The target is a bacteriocin immunity protein from Companilactobacillus, or possibly one domain of it: MKTNQEKVDEMMNQLSTAFSDPEVKKYSELKDLIFKAATELEKNGNVDLVSSRLSKKMTIYYLSHKKEFPRAAVDLFNQISQRRMKYDSTALAAIMLPVVF

The starting nanobody, numbered sequentially along its chain, is: EVQLVESGGGLVQAGGSLRLSCAASGFTFPIDLMTWYRQAPGKEREWVAAINSGGSTSYADSVKGRFTISRDNSKNTVYLQMNSLKPEDTAVYYCNVLEDVGRFNDNEYWGQGTQVTVSS

The two are predicted to dock like this:
């Protein structure tokens, strides 16, 4: 069973990987979303809540910017979506089905 | 107090049309996303269509070409124009709103639903 700090460290690594990706860096709004998520996770340590909030913001971003959603963003979305089941409206994730998995 | 008031449901024959409305009021912050969902008896709730603040839309495959989502920002109202209705479109239709409350946070609200019944 992972401790809360181990979960925080894992999510921080996932955010850092996506933030550093060359294709993600091309899109300032997407990069800013990832940065804000990392900032909030550092402040509150609540992995499940930050995952839920980031997944919602990424979905809204994707709706507006479908051509500007690189593979590294898809990977991050899939990684955080595994954590958000208890906060998740199951129907919101359907918007992302064309690009995930 | 936040309120979502859905209207426009009813009974219609297959091939007919209905226009649903969802009037949103009482929000303090900008609305990020307005969405229609539906739930048929004995089935899971499913996403139908979404529209963001800038007017970008997305549709479930089952309704593309038949349904059109739109919004009137001056009235905070979202519409779902449903054409070429089929019996399988029969469901309770729900409005959903995501309010951007800042600081990387959202509030989510659901309407009470409006019944759409399509007879063959």
């Amino acid at each position: 069973m992972k401790t809360n700090q181990e979960k925080v460290d894992e999510m921080m690594n996932q955010l850092s990987t996506a933030f550093s990706d060359p294709e993600v860096k091309k899109y300032s709004e997407l990069k800013d979303l990832i940065f804000k998520a990392a900032t909030e996770l550092e402040k509150n340590g609540n992995v499940d809540l930050v995952s839920s909030r980031l997944s919602k913001k990424m979905t809204i971003y994707y709706l507006s910017h479908k051509k500007e959603f690189p593979r590294a963003a898809v990977d991050l979305f899939n990684q955080i979506s595994q954590r958000r089941m208890k906060y998740d409206s199951t129907a919101l994730a359907a918007i992302m089905l064309p690009v995930v998995f | 107090e936040v309120q979502l008031v859905e209207s426009g449901g009813g009974l219609v024959q297959a091939g007919g049309s209905l226009r649903l409305s969802c009037a949103a009021s009482g929000f303090t912050f900008p609305i990020d996303l307005m969405t229609w969902y539906r739930q048929a008896p004995g089935k899971e709730r499913e996403w139908v269509a979404a529209i963001n603040s800038g007017g970008s839309t997305s549709y479930a495959d089952s309704v593309k070409g038949r349904f059109t989502i739109s919004r009137d920002n001056s009235k905070n109202t979202v519409y779902l124009q449903m054409n070429s209705l089929k019996p399988e479109d029969t469901a309770v239709y729900y409005c959903n709103v995501l309010e951007d409350v800042g600081r990387f946070n959202d509030n989510e609200y659901w309407g009470q639903g409006t019944q759409v019944t399509v007879s063959s």

All structures and effects here are computed by comparing predicted interfaces, and none is measured.

## Positions 58 and 104

What happens when the binder takes Ser58→Ala in CDR2 and Phe104→Tyr in CDR3? Predicted binding is reduced. Ser58 only grazes the target, while Phe104 nestles among target Lys36, Ala37, Glu40, Arg53, Leu54 and Lys57. A hydroxyl may be hard to bury there, but the variant has no reliable pose and either mutation could be responsible.

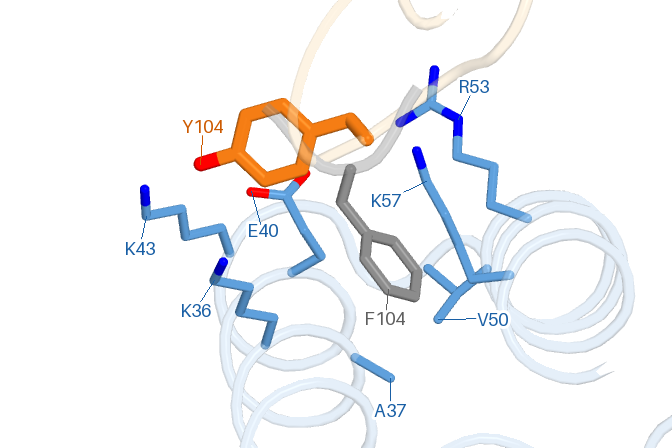
Phe104→Tyr near target Ala37, Glu40 and Arg53, with the old side chain gray, the new one orange and target residues blue. These views use one predicted model apiece and draw its polar contacts as dashes; the text follows the consensus of the predictions, so the two can differ.

## Positions 58 and 105

How does Ser58→Arg fare with Asn105→Tyr in CDR3? The pair is predicted to be harmful. Asn105 hydrogen-bonds to target Arg53, and Ser58 lies near target Lys66, which could repel an arginine. The new contacts are too uncertain to check this.

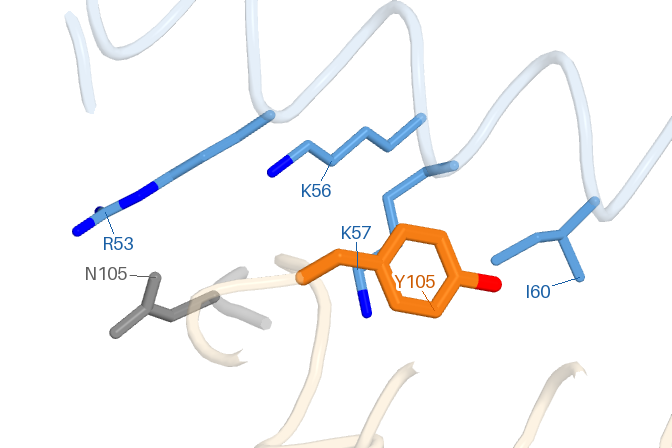
Asn105→Tyr beside target Arg53 and Lys57.

## Position 96

Does Asn96→Gln, one extra methylene at the base of CDR3, matter? It is inferior by the score. Asn96 has no lasting contact with the target and the variant cannot be placed confidently, so contacts offer no explanation.

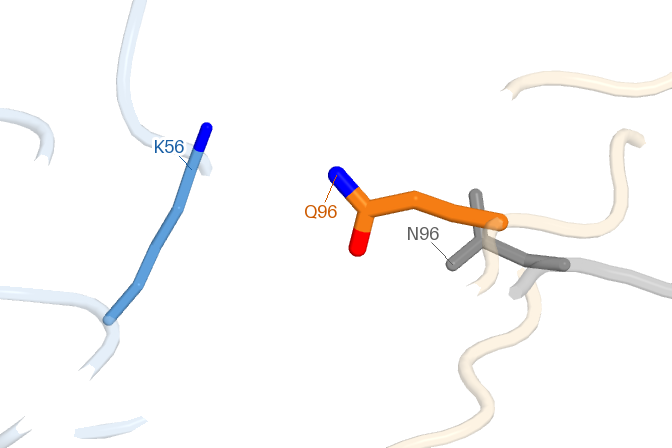
Asn96→Gln with target Lys56.

## Positions 33 and 100

What about Leu33→Arg in CDR1 with Asp100→Leu in CDR3? Predicted binding falls. Binder Leu33 rests on target Ile60, and Asp100 forms a salt bridge with target Lys57. No dependable pose emerges, perhaps because a charge now faces a hydrophobic residue and a hydrophobic residue faces a charge.

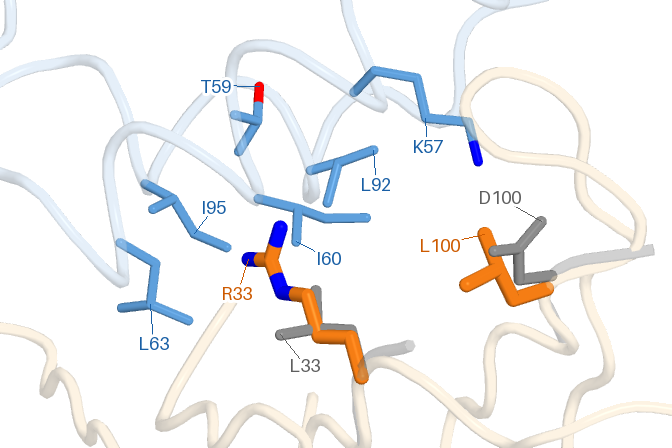
Leu33→Arg and Asp100→Leu near target Lys57 and Ile60.

## Positions 32, 105 and 106

What comes of Asp32→Glu in CDR1, plus Asn105→Phe and Asp106→Tyr in CDR3? Together they are predicted to be harmful. Both binder aspartates pair with target Lys57, and Asn105 bonds to target Arg53. All these polar contacts are altered at once and the pose is unresolved, so no single mutation can be blamed.

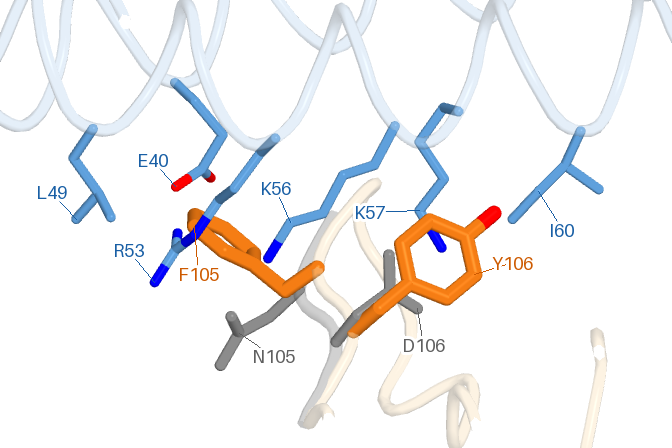
Asn105→Phe and Asp106→Tyr near target Arg53, Lys56 and Lys57.

## Position 104

What does Phe104→Met do alone? It reduces predicted binding. A flexible chain may fill the ring's pocket around target Ala37 and Leu54 less firmly, though the prediction is too uncertain to show it.

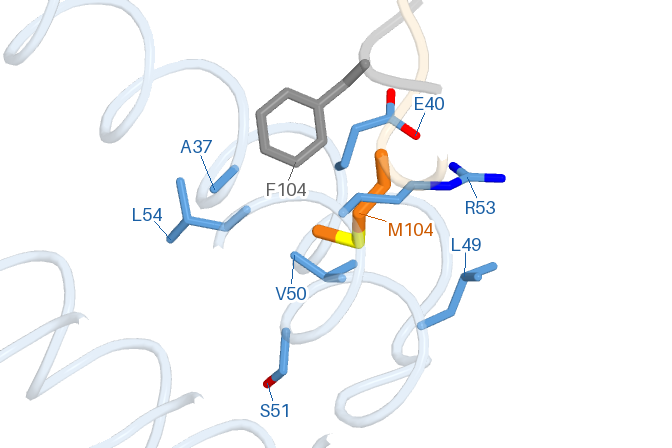
Phe104→Met among target Ala37, Val50 and Leu54.

## Positions 33, 56 and 105

How do Leu33→Phe, Ser56→Arg in CDR2 and Asn105→Tyr combine? The variant is inferior by the score. Larger side chains replace the leucine on target Ile60, the serine brushing target Leu63 and Ser64, and the asparagine bonded to target Arg53. Crowding is possible, but there is no trustworthy pose.

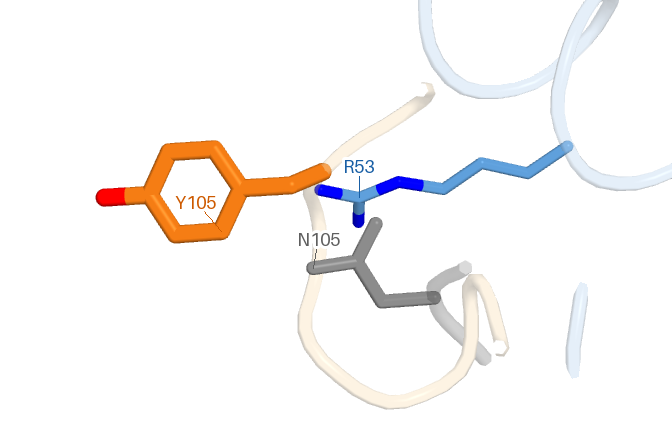
Asn105→Tyr beside target Arg53.

## Positions 57 and 108

What follows from Thr57→Ser in CDR2 and Glu108→Leu in CDR3? Predicted binding is reduced. Thr57 only skims target Leu63 and Lys66, and Glu108 skims target Ser89. These faint contacts do not explain why the variant lacks a convincing pose.

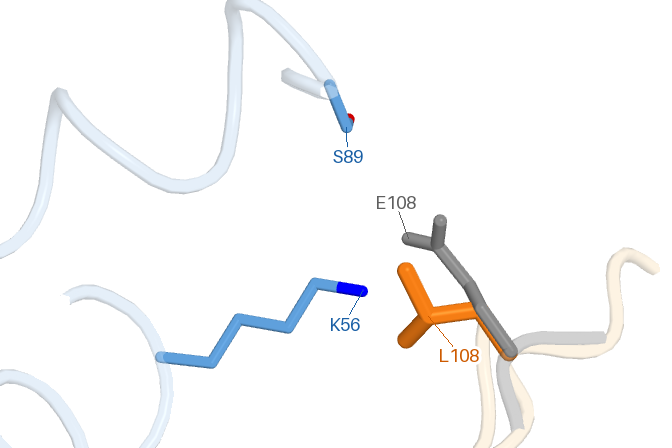
Glu108→Leu with target Lys56 and Ser89.

## Position 104

And the larger ring of Phe104→Trp? It is predicted to be harmful, so the starting design remains the running best. The pose is again uncertain, and an indole may be too bulky for the space between target Ala37 and Arg53.

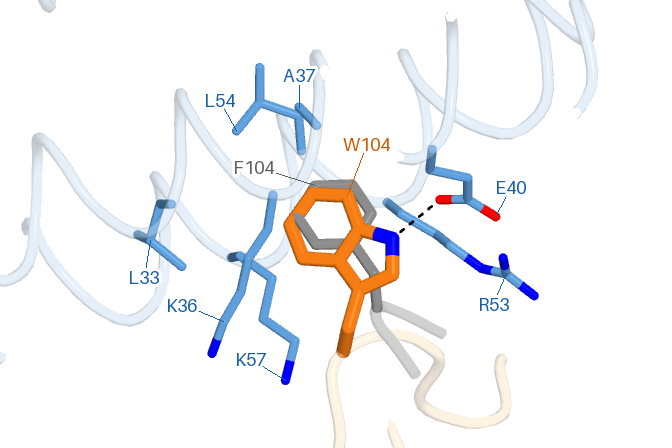
Phe104→Trp among target Ala37, Arg53 and Leu54.

## Positions 58, 103 and 106

What do Ser58→Glu, Arg103→Ile in CDR3 and Asp106→Tyr do together? Predicted binding is improved, and all three enter the running best. Glu58 leans on target Leu63. Arg103 sits near the like charge of target Lys43, whereas Ile103 lies against target Lys36. Tyr106 trades the salt bridge to target Lys57 for a hydrogen bond to target Ser52 and packing on target Arg53 and Lys56.

The pose also shifts: Ser56 bonds to the backbone of target Leu63, and Phe104 leaves target Lys57 and reaches target Val50. Less repulsion and more packing are plausible causes, but this variant cannot divide the credit.

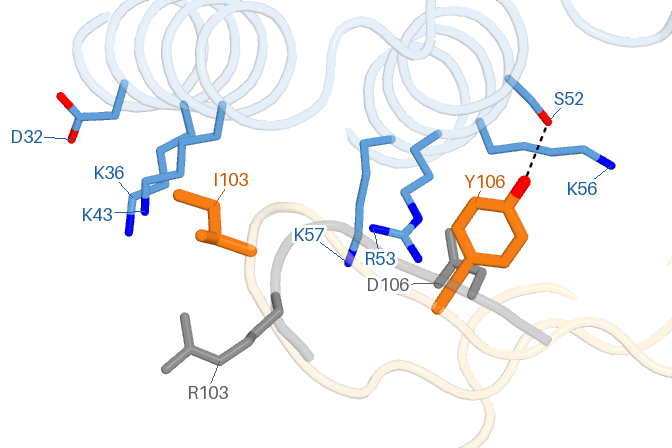
Arg103→Ile and Asp106→Tyr near target Lys36, Lys43, Arg53 and Lys56.

## Position 102

What does Gly102→Leu do in CDR3? Predicted binding drops sharply, and no clear pose remains. The glycine's backbone hydrogen-bonds to target Lys57, which may require a loop shape or a closeness that a side chain prevents.

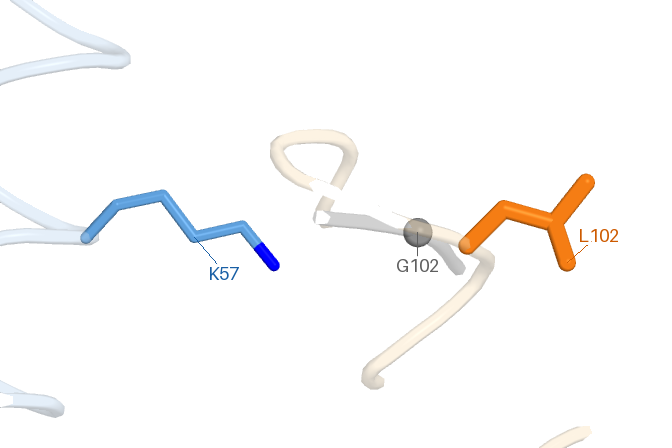
Gly102→Leu beside target Lys57.

## Position 106

What if Tyr106→Asp restores the original residue? The variant is far inferior by the score and has no settled pose. This isolates the tyrosine's importance in the running best. Its ring, lying on the long side chains of target Arg53 and Lys56, apparently offers more than a negative charge does.

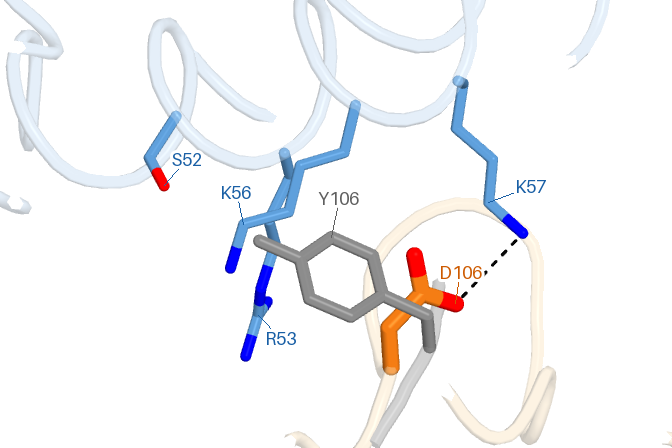
Tyr106→Asp near target Ser52, Arg53 and Lys56.

## Position 104

How does Phe104→Leu compare? It is predicted to be helpful and is carried forward. Leucine keeps the contacts with target Lys36, Ala37, Glu40, Arg53 and Leu54 but gives up target Leu33 and Val50. Elsewhere, Glu58 gains contact with target Lys66, and Tyr106 loses its bond to target Ser52. A compact, branched side chain may seat the loop better, although methionine and tryptophan were tried only before the pose shifted.

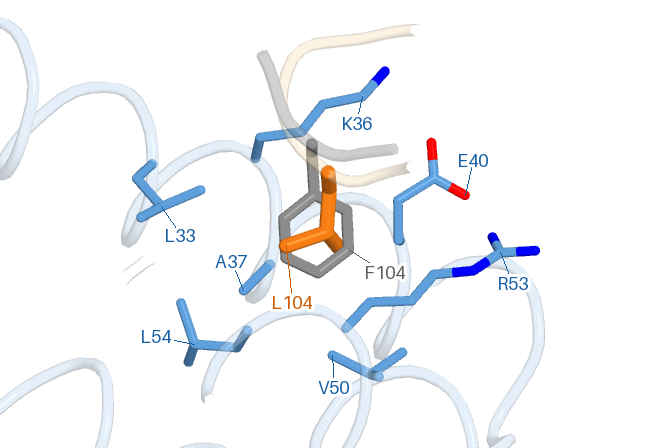
Phe104→Leu among target Ala37, Glu40, Arg53 and Leu54.

## Positions 32 and 56

What is the effect of Asp32→His with Ser56→Pro? Predicted binding is greatly reduced, leaving the pose undefined. Binder Asp32 touches target Ile60, and Ser56 bonds to the backbone of target Leu63. Proline has no hydrogen-bond donor and may distort CDR2, but the histidine could contribute too.

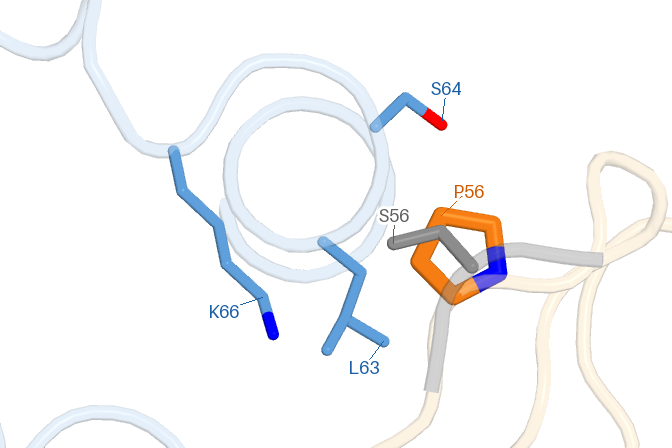
Ser56→Pro near target Leu63 and Ser64.

## Positions 98 and 105

What about Leu98→Ile with Asn105→Phe, both in CDR3? The pair is superior by the score and joins the running best. Leu98 rests on target Ile60, while Ile98 rests on target Lys56. Phe105 gives up the hydrogen bond to target Arg53, keeps the backbone bond to target Lys57, and spreads across target Lys36, Glu40 and Arg53. Tyr106 also gains contact with target Lys57. Phe105 appeared earlier in an inferior variant, so its surroundings probably matter.

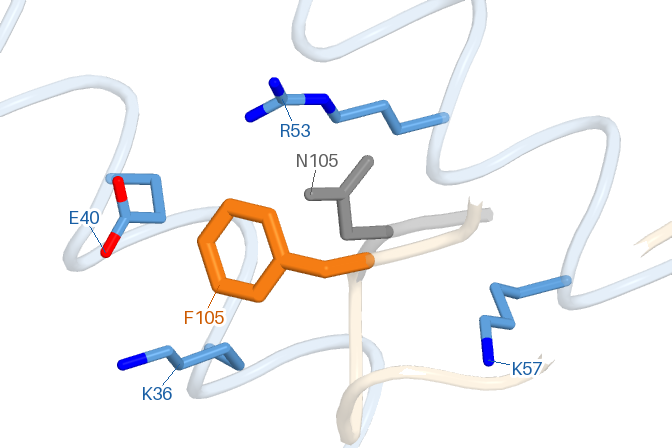
Asn105→Phe against target Lys36, Glu40 and Arg53.

## Positions 56 and 105

How do Ser56→Arg and Phe105→Tyr fare? They are predicted to be harmful. Tyr105 keeps the ring's contacts and adds a hydrogen bond to target Glu40. Arg56 still bonds to the backbone of target Leu63, but brings positive charge near target Lys66. Framework Trp47 loses target Leu97 and Pro98, and Glu58 loses target Ala93. Repulsion may be loosening this side, though neither mutation is tested alone.

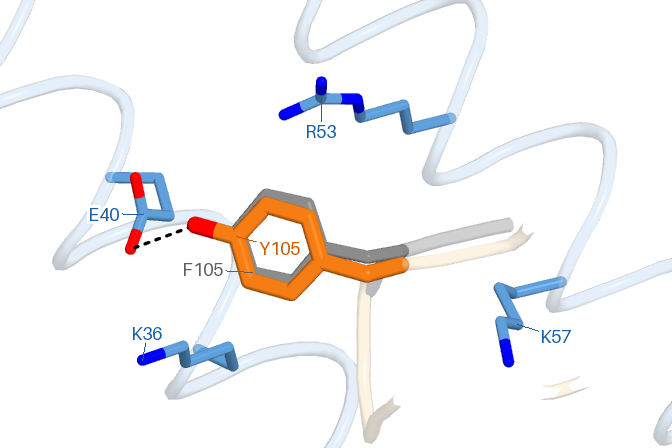
Phe105→Tyr near target Lys36, Glu40 and Arg53.

## Position 105

What does Phe105→Gln do by itself? Predicted binding is reduced. The backbone bond to target Lys57 survives, but the packing on target Lys36, Glu40 and Arg53 disappears. Trp47 and Glu58 also lose target Pro98 and Ala93, respectively. The ring seems to matter, covering the hydrocarbon stems of charged residues.

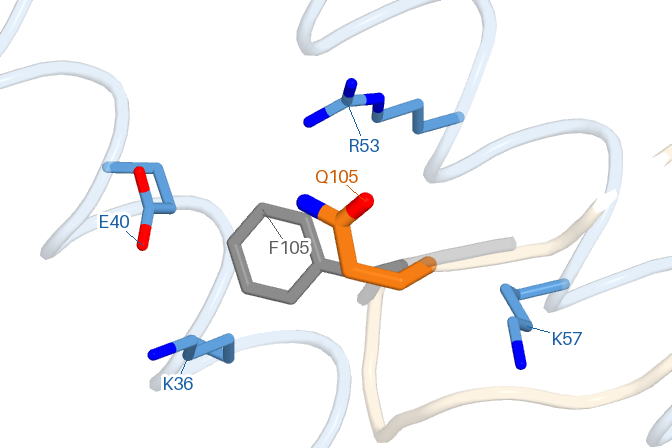
Phe105→Gln near target Lys36, Glu40 and Arg53.

## Positions 32, 57 and 105

What results from Asp32→Met, Thr57→Lys and Phe105→Asn? The combination is predicted to be very harmful. Met32 presses on target Ile60, binder Lys57 makes a backbone hydrogen bond to target Lys66, and Asn105 bonds to target Arg53 again. However, the ring's packing is gone and the pose moves, parting Trp47 from target Leu97 and Pro98, and Asn52 from target Leu63. The new contacts apparently fail to compensate, though the blame cannot be divided.

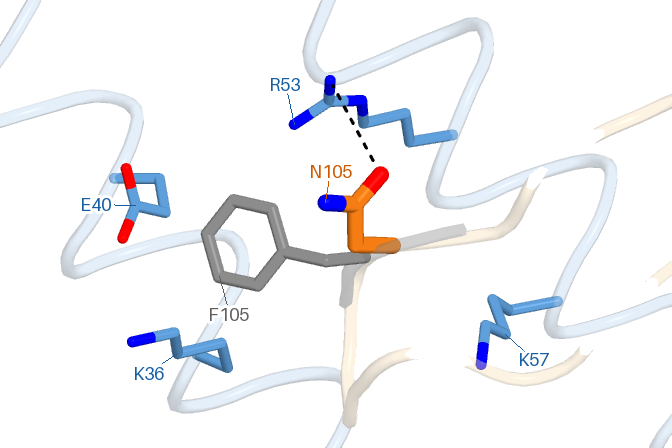
Phe105→Asn near target Glu40, Arg53 and Lys57.

## What the target wants

The best design carries Ser58→Glu, Leu98→Ile, Arg103→Ile, Phe104→Leu, Asn105→Phe and Asp106→Tyr. Its predicted binding is much improved over the start, with moderate confidence in the interface: EVQLVESGGGLVQAGGSLRLSCAASGFTFPIDLMTWYRQAPGKEREWVAAINSGGSTEYADSVKGRFTISRDNSKNTVYLQMNSLKPEDTAVYYCNVIEDVGILFYNEYWGQGTQVTVSS

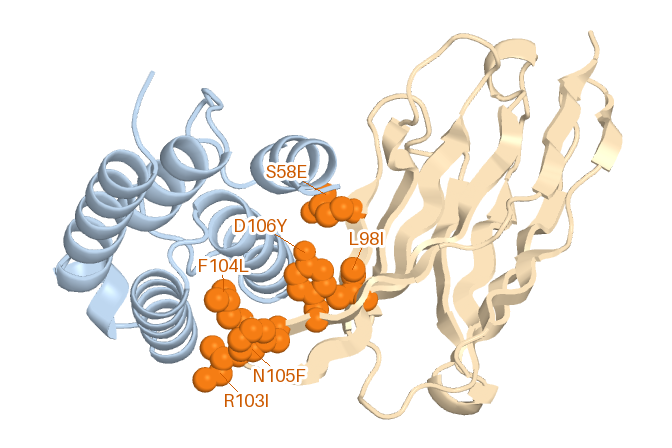
The final complex, with the target pale blue, the binder pale orange and side chains that differ from the start as orange spheres.

The predictions favor a hydrophobic CDR3 laid across the target's charged helices. Single mutations support a compact leucine at binder position 104, aromatic rings at 105 and 106, and glycine at 102, whose backbone bonds to target Lys57. Isoleucines at 98 and 103 fit this pattern, though neither is tested alone.

Around that core, the favored design pairs binder Asp100, Glu108 and Glu58 with target Lys57, Lys56 and Lys66, respectively. Binder Ser56 and Asn52 hydrogen-bond to target Leu63 and Ser64, while binder Leu33, Tyr37 and Trp47 cover target Ile60, Leu97, Pro98 and Phe101.

The predictions disfavor bulk at 102, tryptophan or methionine at 104 in the starting design, and replacing the rings at 105 and 106 with smaller polar residues. Less certainly, since these come only in combinations, they disfavor proline at 56 and positive charge in CDR2 near target Lys66.